# Mutating a minibinder against a cyclic nucleotide-binding protein

The target is a cyclic nucleotide-binding protein from Hyphomicrobiales.

Target sequence: MALDDDIAILSQAPLFNLLERDALRLVAFASETRSLRESDVLFRKGDRSDGGYVVSRGAIALDANEDGSPAAFVAGPGSLIGQAALFTRISRPATAKAQEASTVIRVTPSLMRRVLEEFPDAAAAMQDAMAAELDRLSQGLERVRQKLIAIDGEEIPAKPSDDE

Starting binder: MSVFGDIVSNFKGFKKFYEILDKYREKAQKLKKKVEEGGGDSDEVKETLDEILEILKYLKKYIIK

Every structure and effect described here comes from computational prediction rather than measurement.

## Variant 1

What follows from mutating the binder's tyrosine 24 to leucine (helix 1) and glutamate 51 to alanine (helix 2)?

Prediction: Predicted affinity is about unchanged, so the starting design remains the running best. Leu24 reaches target Arg145 and Leu148, and Ala51 removes a like charge near target Asp163. However, the pose shifts and other packing is lost, possibly cancelling any benefit.

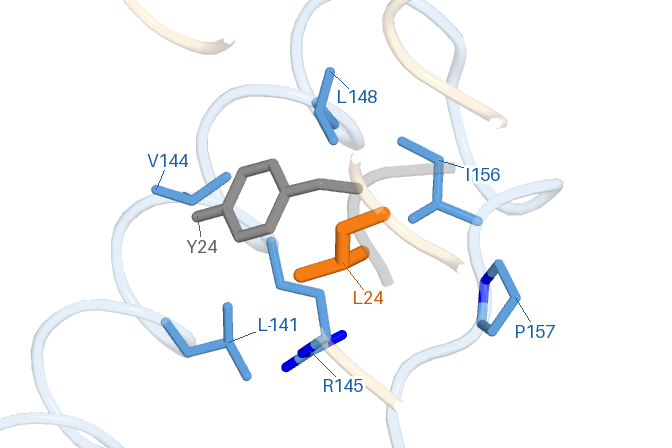
Tyrosine 24 to leucine near target Arg145 and Leu148, with the old binder overlaid on the new pose (old side chain gray, new orange, target blue). In every panel, a dashed line is a polar contact in that particular model; some don't hold up in repeat predictions, and the text doesn't count them.

## Variant 2

How does the binder fare with phenylalanine 11 to leucine (helix 1) and aspartate 50 to asparagine (helix 2)?

Prediction: Predicted affinity falls, and both mutations are dropped. Phe11 lay against target Phe87, Pro109, Met112, Arg113 and Leu116, while Asp50 formed a salt bridge with target Arg145. Either change could matter, but the variant cannot be placed reliably, leaving its contacts unknown.

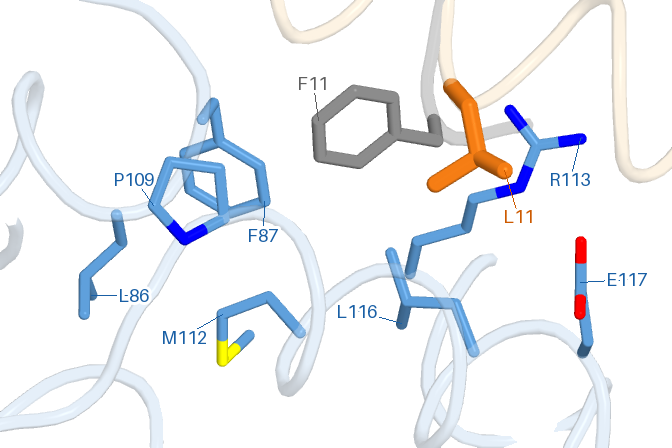
Phenylalanine 11 to leucine, with target Phe87, Met112 and Leu116.

## Variant 3

What about glutamate 19 to aspartate (helix 1) with glutamate 51 to lysine (helix 2)?

Prediction: Predicted affinity holds roughly level, and neither is kept. The shorter Asp19 loses a hydrogen bond to target Thr88, and the pose shifts. Lys51 removes the like charge near target Asp163 but finds no lasting partner.

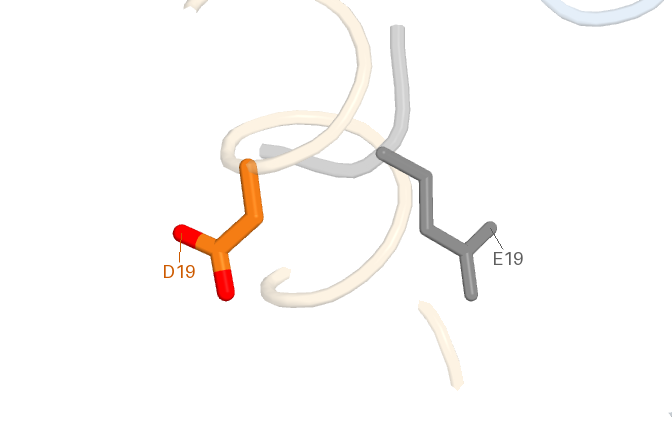
Glutamate 19 to aspartate, with the old binder overlaid on the new pose.

## Variant 4

What does valine 45 to histidine, in helix 2, do alone?

Prediction: Predicted affinity rises, and His45 enters the running best. Both side chains rest against target Leu148. The ring may cover that leucine better, but no new contact explains the gain.

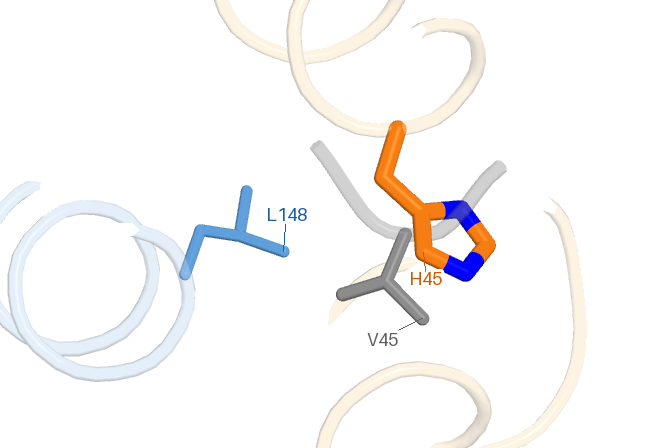
Valine 45 to histidine beside target Leu148.

## Variant 5

What is the effect of valine 8 to lysine (a loop) and isoleucine 63 to valine (helix 2)?

Prediction: Predicted affinity stays about the same, so the running best stands. Lys8 gives up only glancing contacts. The smaller Val63 loses isoleucine's packing against target Met130, Ala131 and Leu134, which seems dispensable in this setting.

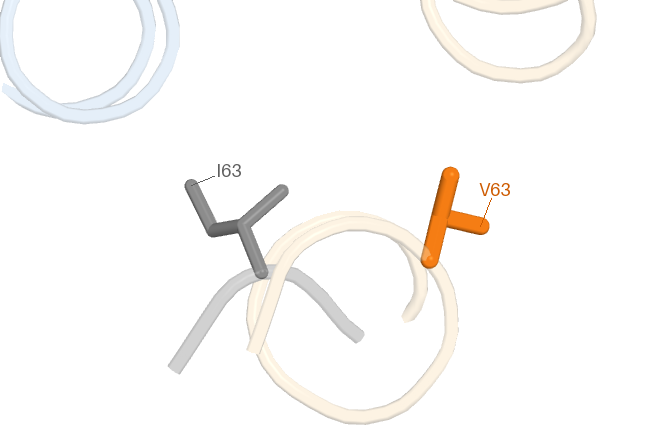
Isoleucine 63 to valine, with the old binder overlaid on the new pose.

## Variant 6

How do asparagine 10 to histidine and lysine 32 to methionine, both in helix 1, affect the design?

Prediction: The pair brings a predicted gain and is carried forward. Asn10 grazed target Leu116, whereas His10 settles against target Ala123. Lys32 met only Val144 on the target, and Met32 adds Gly140 and Leu141, a nonpolar patch that plausibly prefers an uncharged chain. Binder Tyr18 also gains a hydrogen bond to target Glu133. Neither mutation can be credited alone.

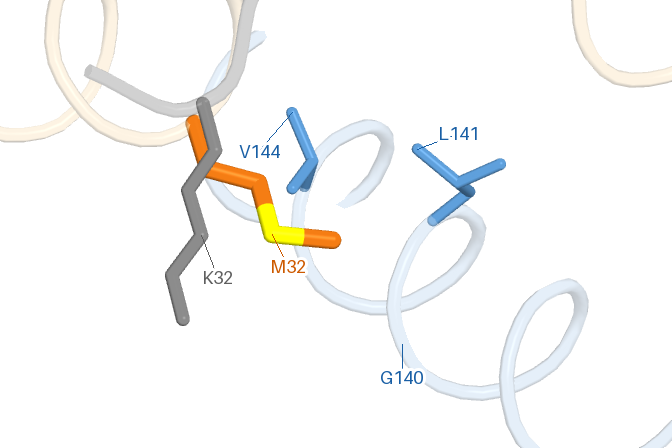
Lysine 32 to methionine, with target Gly140, Leu141 and Val144.

## Variant 7

What happens on changing valine 35 to phenylalanine in helix 1?

Prediction: Predicted affinity falls sharply, so valine stays. Both residues touch target Val144, Lys147 and Leu148, while binder Leu53 loses contact with target Ser138. The ring may crowd a site that valine already fills, though the contacts hardly explain so large a loss.

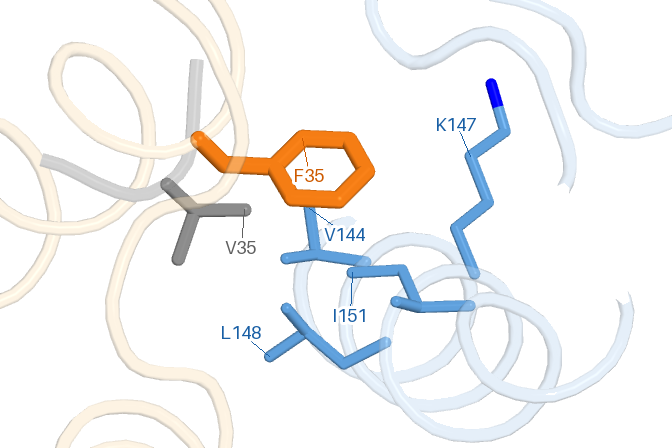
Valine 35 to phenylalanine, with target Val144, Lys147 and Leu148.

## Variant 8

What comes of phenylalanine 14 to methionine with alanine 28 to glycine, both in helix 1?

Prediction: Predicted affinity is lower, and the pair is discarded. Met14 keeps most of the ring's partners but loses target Met126. Gly28 gives up light contact with target Leu137 and Leu141. Poorer hydrophobic filling or a helix loosened by glycine could be responsible.

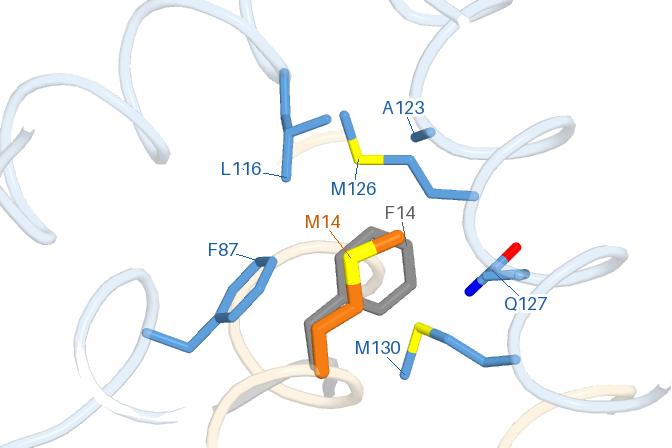
Phenylalanine 14 to methionine, with target Phe87, Met126 and Met130.

## Variant 9

How does phenylalanine 17 to alanine, in helix 1, turn out?

Prediction: The result is a predicted loss, so Phe17 remains. Its ring spans target Met130 and Leu134, whereas alanine reaches only Met130. Binder Tyr18 also loses its hydrogen bond to target Glu133. This surface appears to need more bulk than a methyl group supplies.

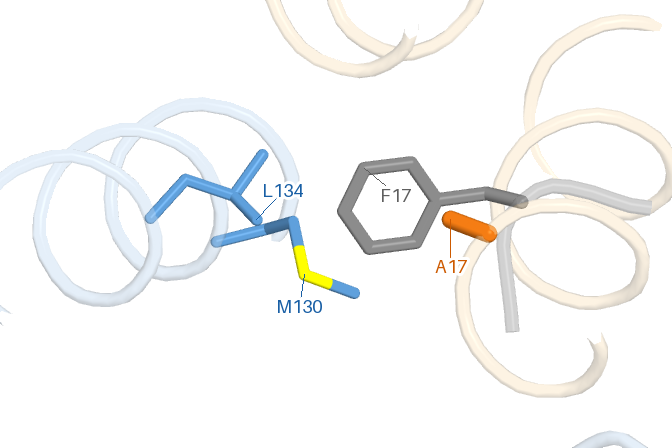
Phenylalanine 17 to alanine beside target Met130 and Leu134.

## Variant 10

What do serine 42 to valine and isoleucine 64 to leucine do in helix 2?

Prediction: Predicted affinity increases, and both join the running best. Val42 trades serine's hydrogen bond to target Asp152 for faint contact with target Leu148, Ile151 and Asp152. Leu64 touches target Ala131, as isoleucine did. These contacts leave the gain unexplained.

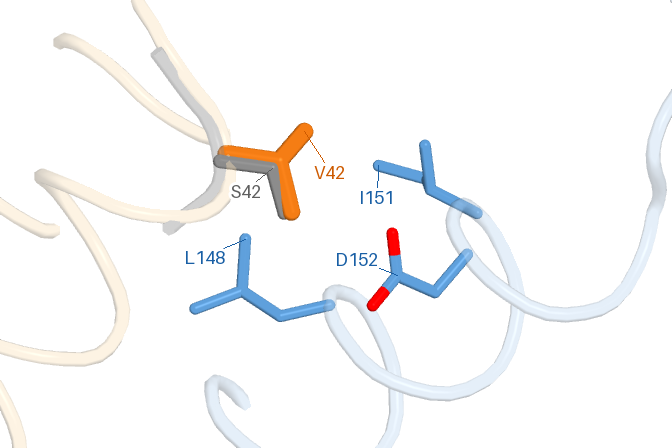
Serine 42 to valine, with target Leu148, Ile151 and Asp152.

## Variant 11

What follows from lysine 15 to glycine (helix 1) and leucine 64 to glutamate (helix 2)?

Prediction: Predicted affinity scarcely moves, and neither is adopted. Gly15 only brushes target Phe87, where lysine packed, and Glu64 leaves target Ala131. New packing elsewhere, including binder Ile63 against that alanine, may compensate.

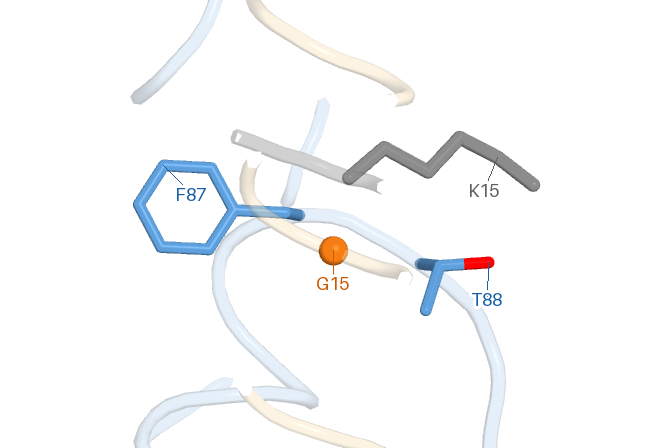
Lysine 15 to glycine near target Phe87 and Thr88.

## Variant 12

How does helix 2 respond to lysine 46 to methionine, aspartate 50 to asparagine and tyrosine 58 to glutamine?

Prediction: Predicted affinity is higher, and all three are kept. Met46 gives up a salt bridge to target Asp152 but lies against target Arg145 as well as Leu148. Asn50 replaces the salt bridge to that arginine with a hydrogen bond, and position 58 has no stable contact before or after. Added packing may outweigh the lost charge pairs, though no mutation is isolated. Since Asn50 is tolerated here, Leu11 becomes the likelier cause of variant 2's loss.

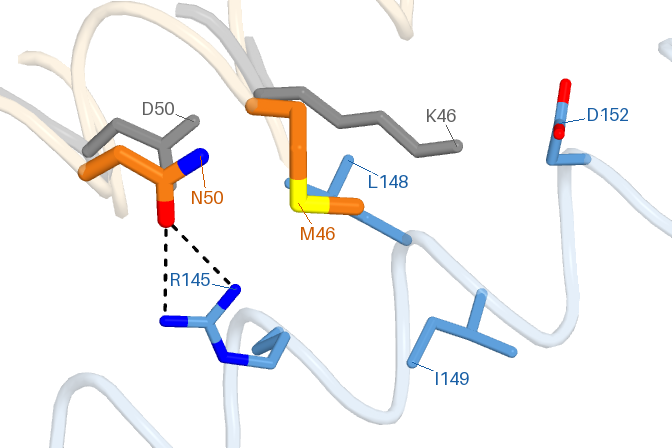
Lysine 46 to methionine and aspartate 50 to asparagine, with target Arg145, Leu148 and Asp152.

## Variant 13

What about tyrosine 18 to threonine (helix 1) with isoleucine 63 to valine (helix 2)?

Prediction: Predicted affinity decreases, leaving the running best in place. On the target, Thr18 keeps Ala84 and Phe87 and adds Thr88, but loses Met130 and the hydrogen bonds to Gln83 and Glu133. Val63 also loses target Met130, while gaining a backbone hydrogen bond to target Gln127. Shortening both side chains may leave that methionine poorly covered.

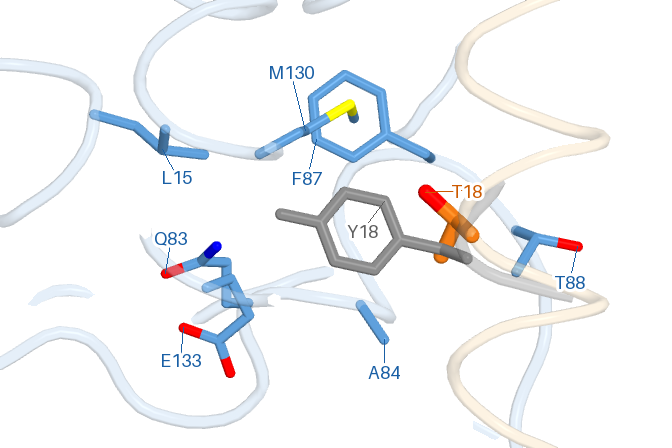
Tyrosine 18 to threonine, with target Gln83, Phe87, Met130 and Glu133.

## Variant 14

What results from phenylalanine 14 to methionine and lysine 15 to tryptophan in helix 1?

Prediction: Together they give a predicted loss and are set aside. Met14 loses target Phe87 and Ala123. Trp15 reaches target Phe87, Met112 and Arg113, perhaps competing with binder Phe11, which loses target Pro109 and Met112. Both variants carrying Met14 lose ground, suggesting without proving that position 14 prefers its ring.

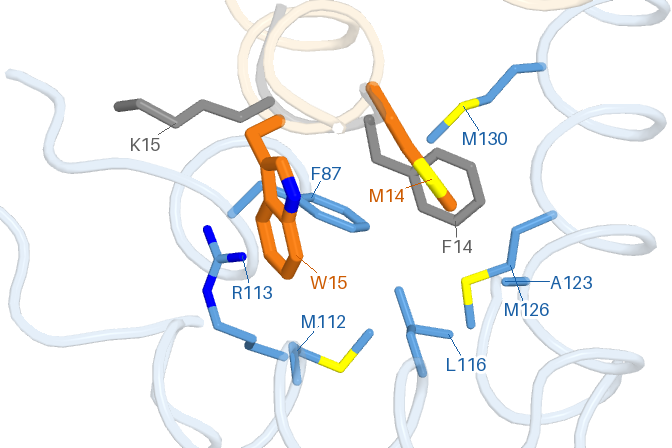
Phenylalanine 14 to methionine and lysine 15 to tryptophan, with target Phe87, Met112 and Met126.

## Variant 15

What happens with lysine 16 to threonine (helix 1), plus leucine 56 to isoleucine and isoleucine 63 to valine (helix 2)?

Prediction: Predicted affinity is far lower, and none is retained. The binder adopts a different pose. Position 56 moves from target Leu137 and Ser138 to Glu133, Leu134 and Leu137, and position 63 from target Gln127 and Met130 to Gly140 and Leu141. Position 16 remains unengaged. All three new residues branch near the backbone, which might disturb helical packing.

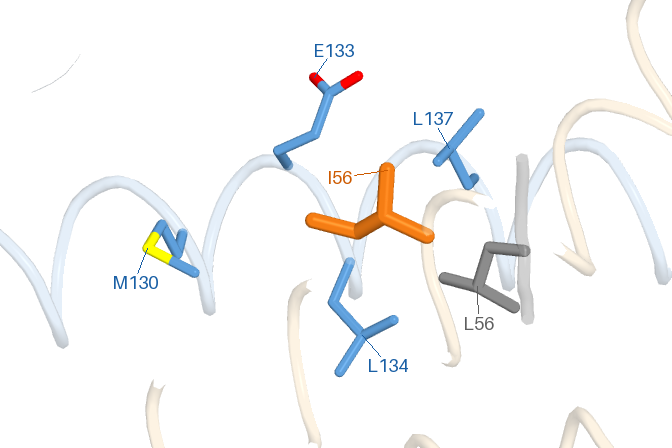
Leucine 56 to isoleucine near target Glu133, Leu134 and Leu137, with the old binder overlaid on the new pose.

## Variant 16

How do lysine 16 to threonine and tyrosine 18 to threonine combine in helix 1?

Prediction: Predicted affinity is essentially unchanged, and the running best stands. Thr16 has no lasting target partner. Thr18 touches target Ala84 and Thr88 without tyrosine's hydrogen bonds, while binder His10 gains one to target Gln127. Thr18 and Val63 each appear in a neutral variant, so variant 13's loss may reflect their combination or the background they entered.

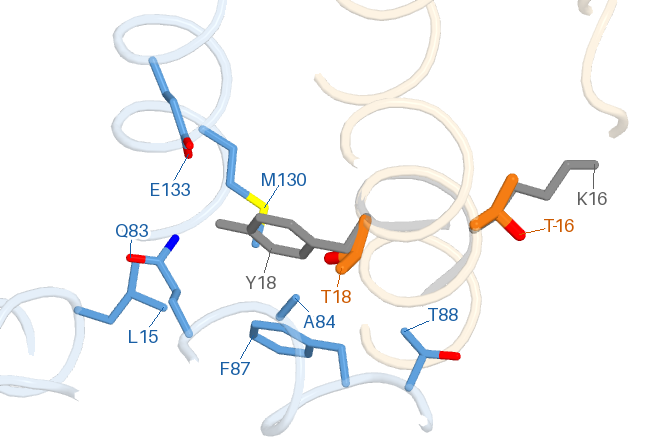
Tyrosine 18 to threonine and lysine 16 to threonine, with target Gln83, Ala84, Thr88 and Glu133.

## What this target wants

The overall best is variant 12, whose predicted affinity is far higher than the starting design's. It carries His10, Met32, Val42, His45, Met46, Asn50, Gln58 and Leu64.

Final binder: MSVFGDIVSHFKGFKKFYEILDKYREKAQKLMKKVEEGGGDVDEHMETLNEILEILKQLKKYILK

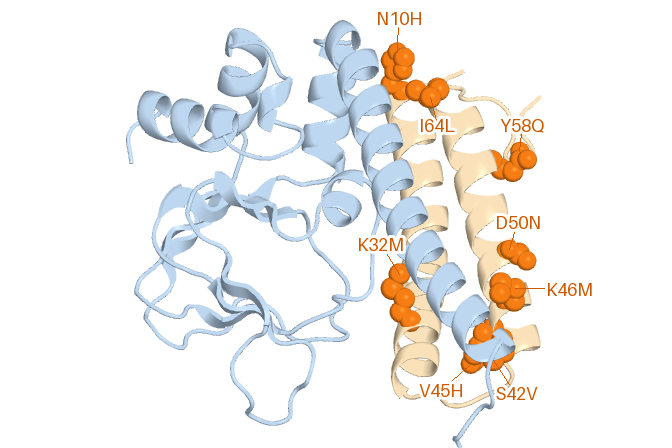
The final complex, with the target pale blue, the binder pale orange and mutated side chains as orange spheres.

The predictions favor a largely hydrophobic binder face. On helix 1, Phe11, Phe14 and Phe17 cover the target surface around Phe87, Leu116, Met130 and Leu134, with the evidence for bulk clearest at position 17. On helix 2, Leu49, Ile52, Leu53, Leu56 and Leu59 follow the target helix from Leu134 to Arg145, although none is tested alone.

Along target Leu141 to Leu148, the predictions favor a compact valine at binder position 35 and histidine at 45. Methionines at 32 and 46, valine at 42 and asparagine at 50 are favored as parts of combinations. The salt bridges from binder positions 46 and 50 and the hydrogen bonds from 18 and 19 appear expendable.

The predictions argue against shrinking the binder's three interface phenylalanines, placing a bulky ring at 35, or combining Val63 with either Thr18 or the Thr16 and Ile56 pair.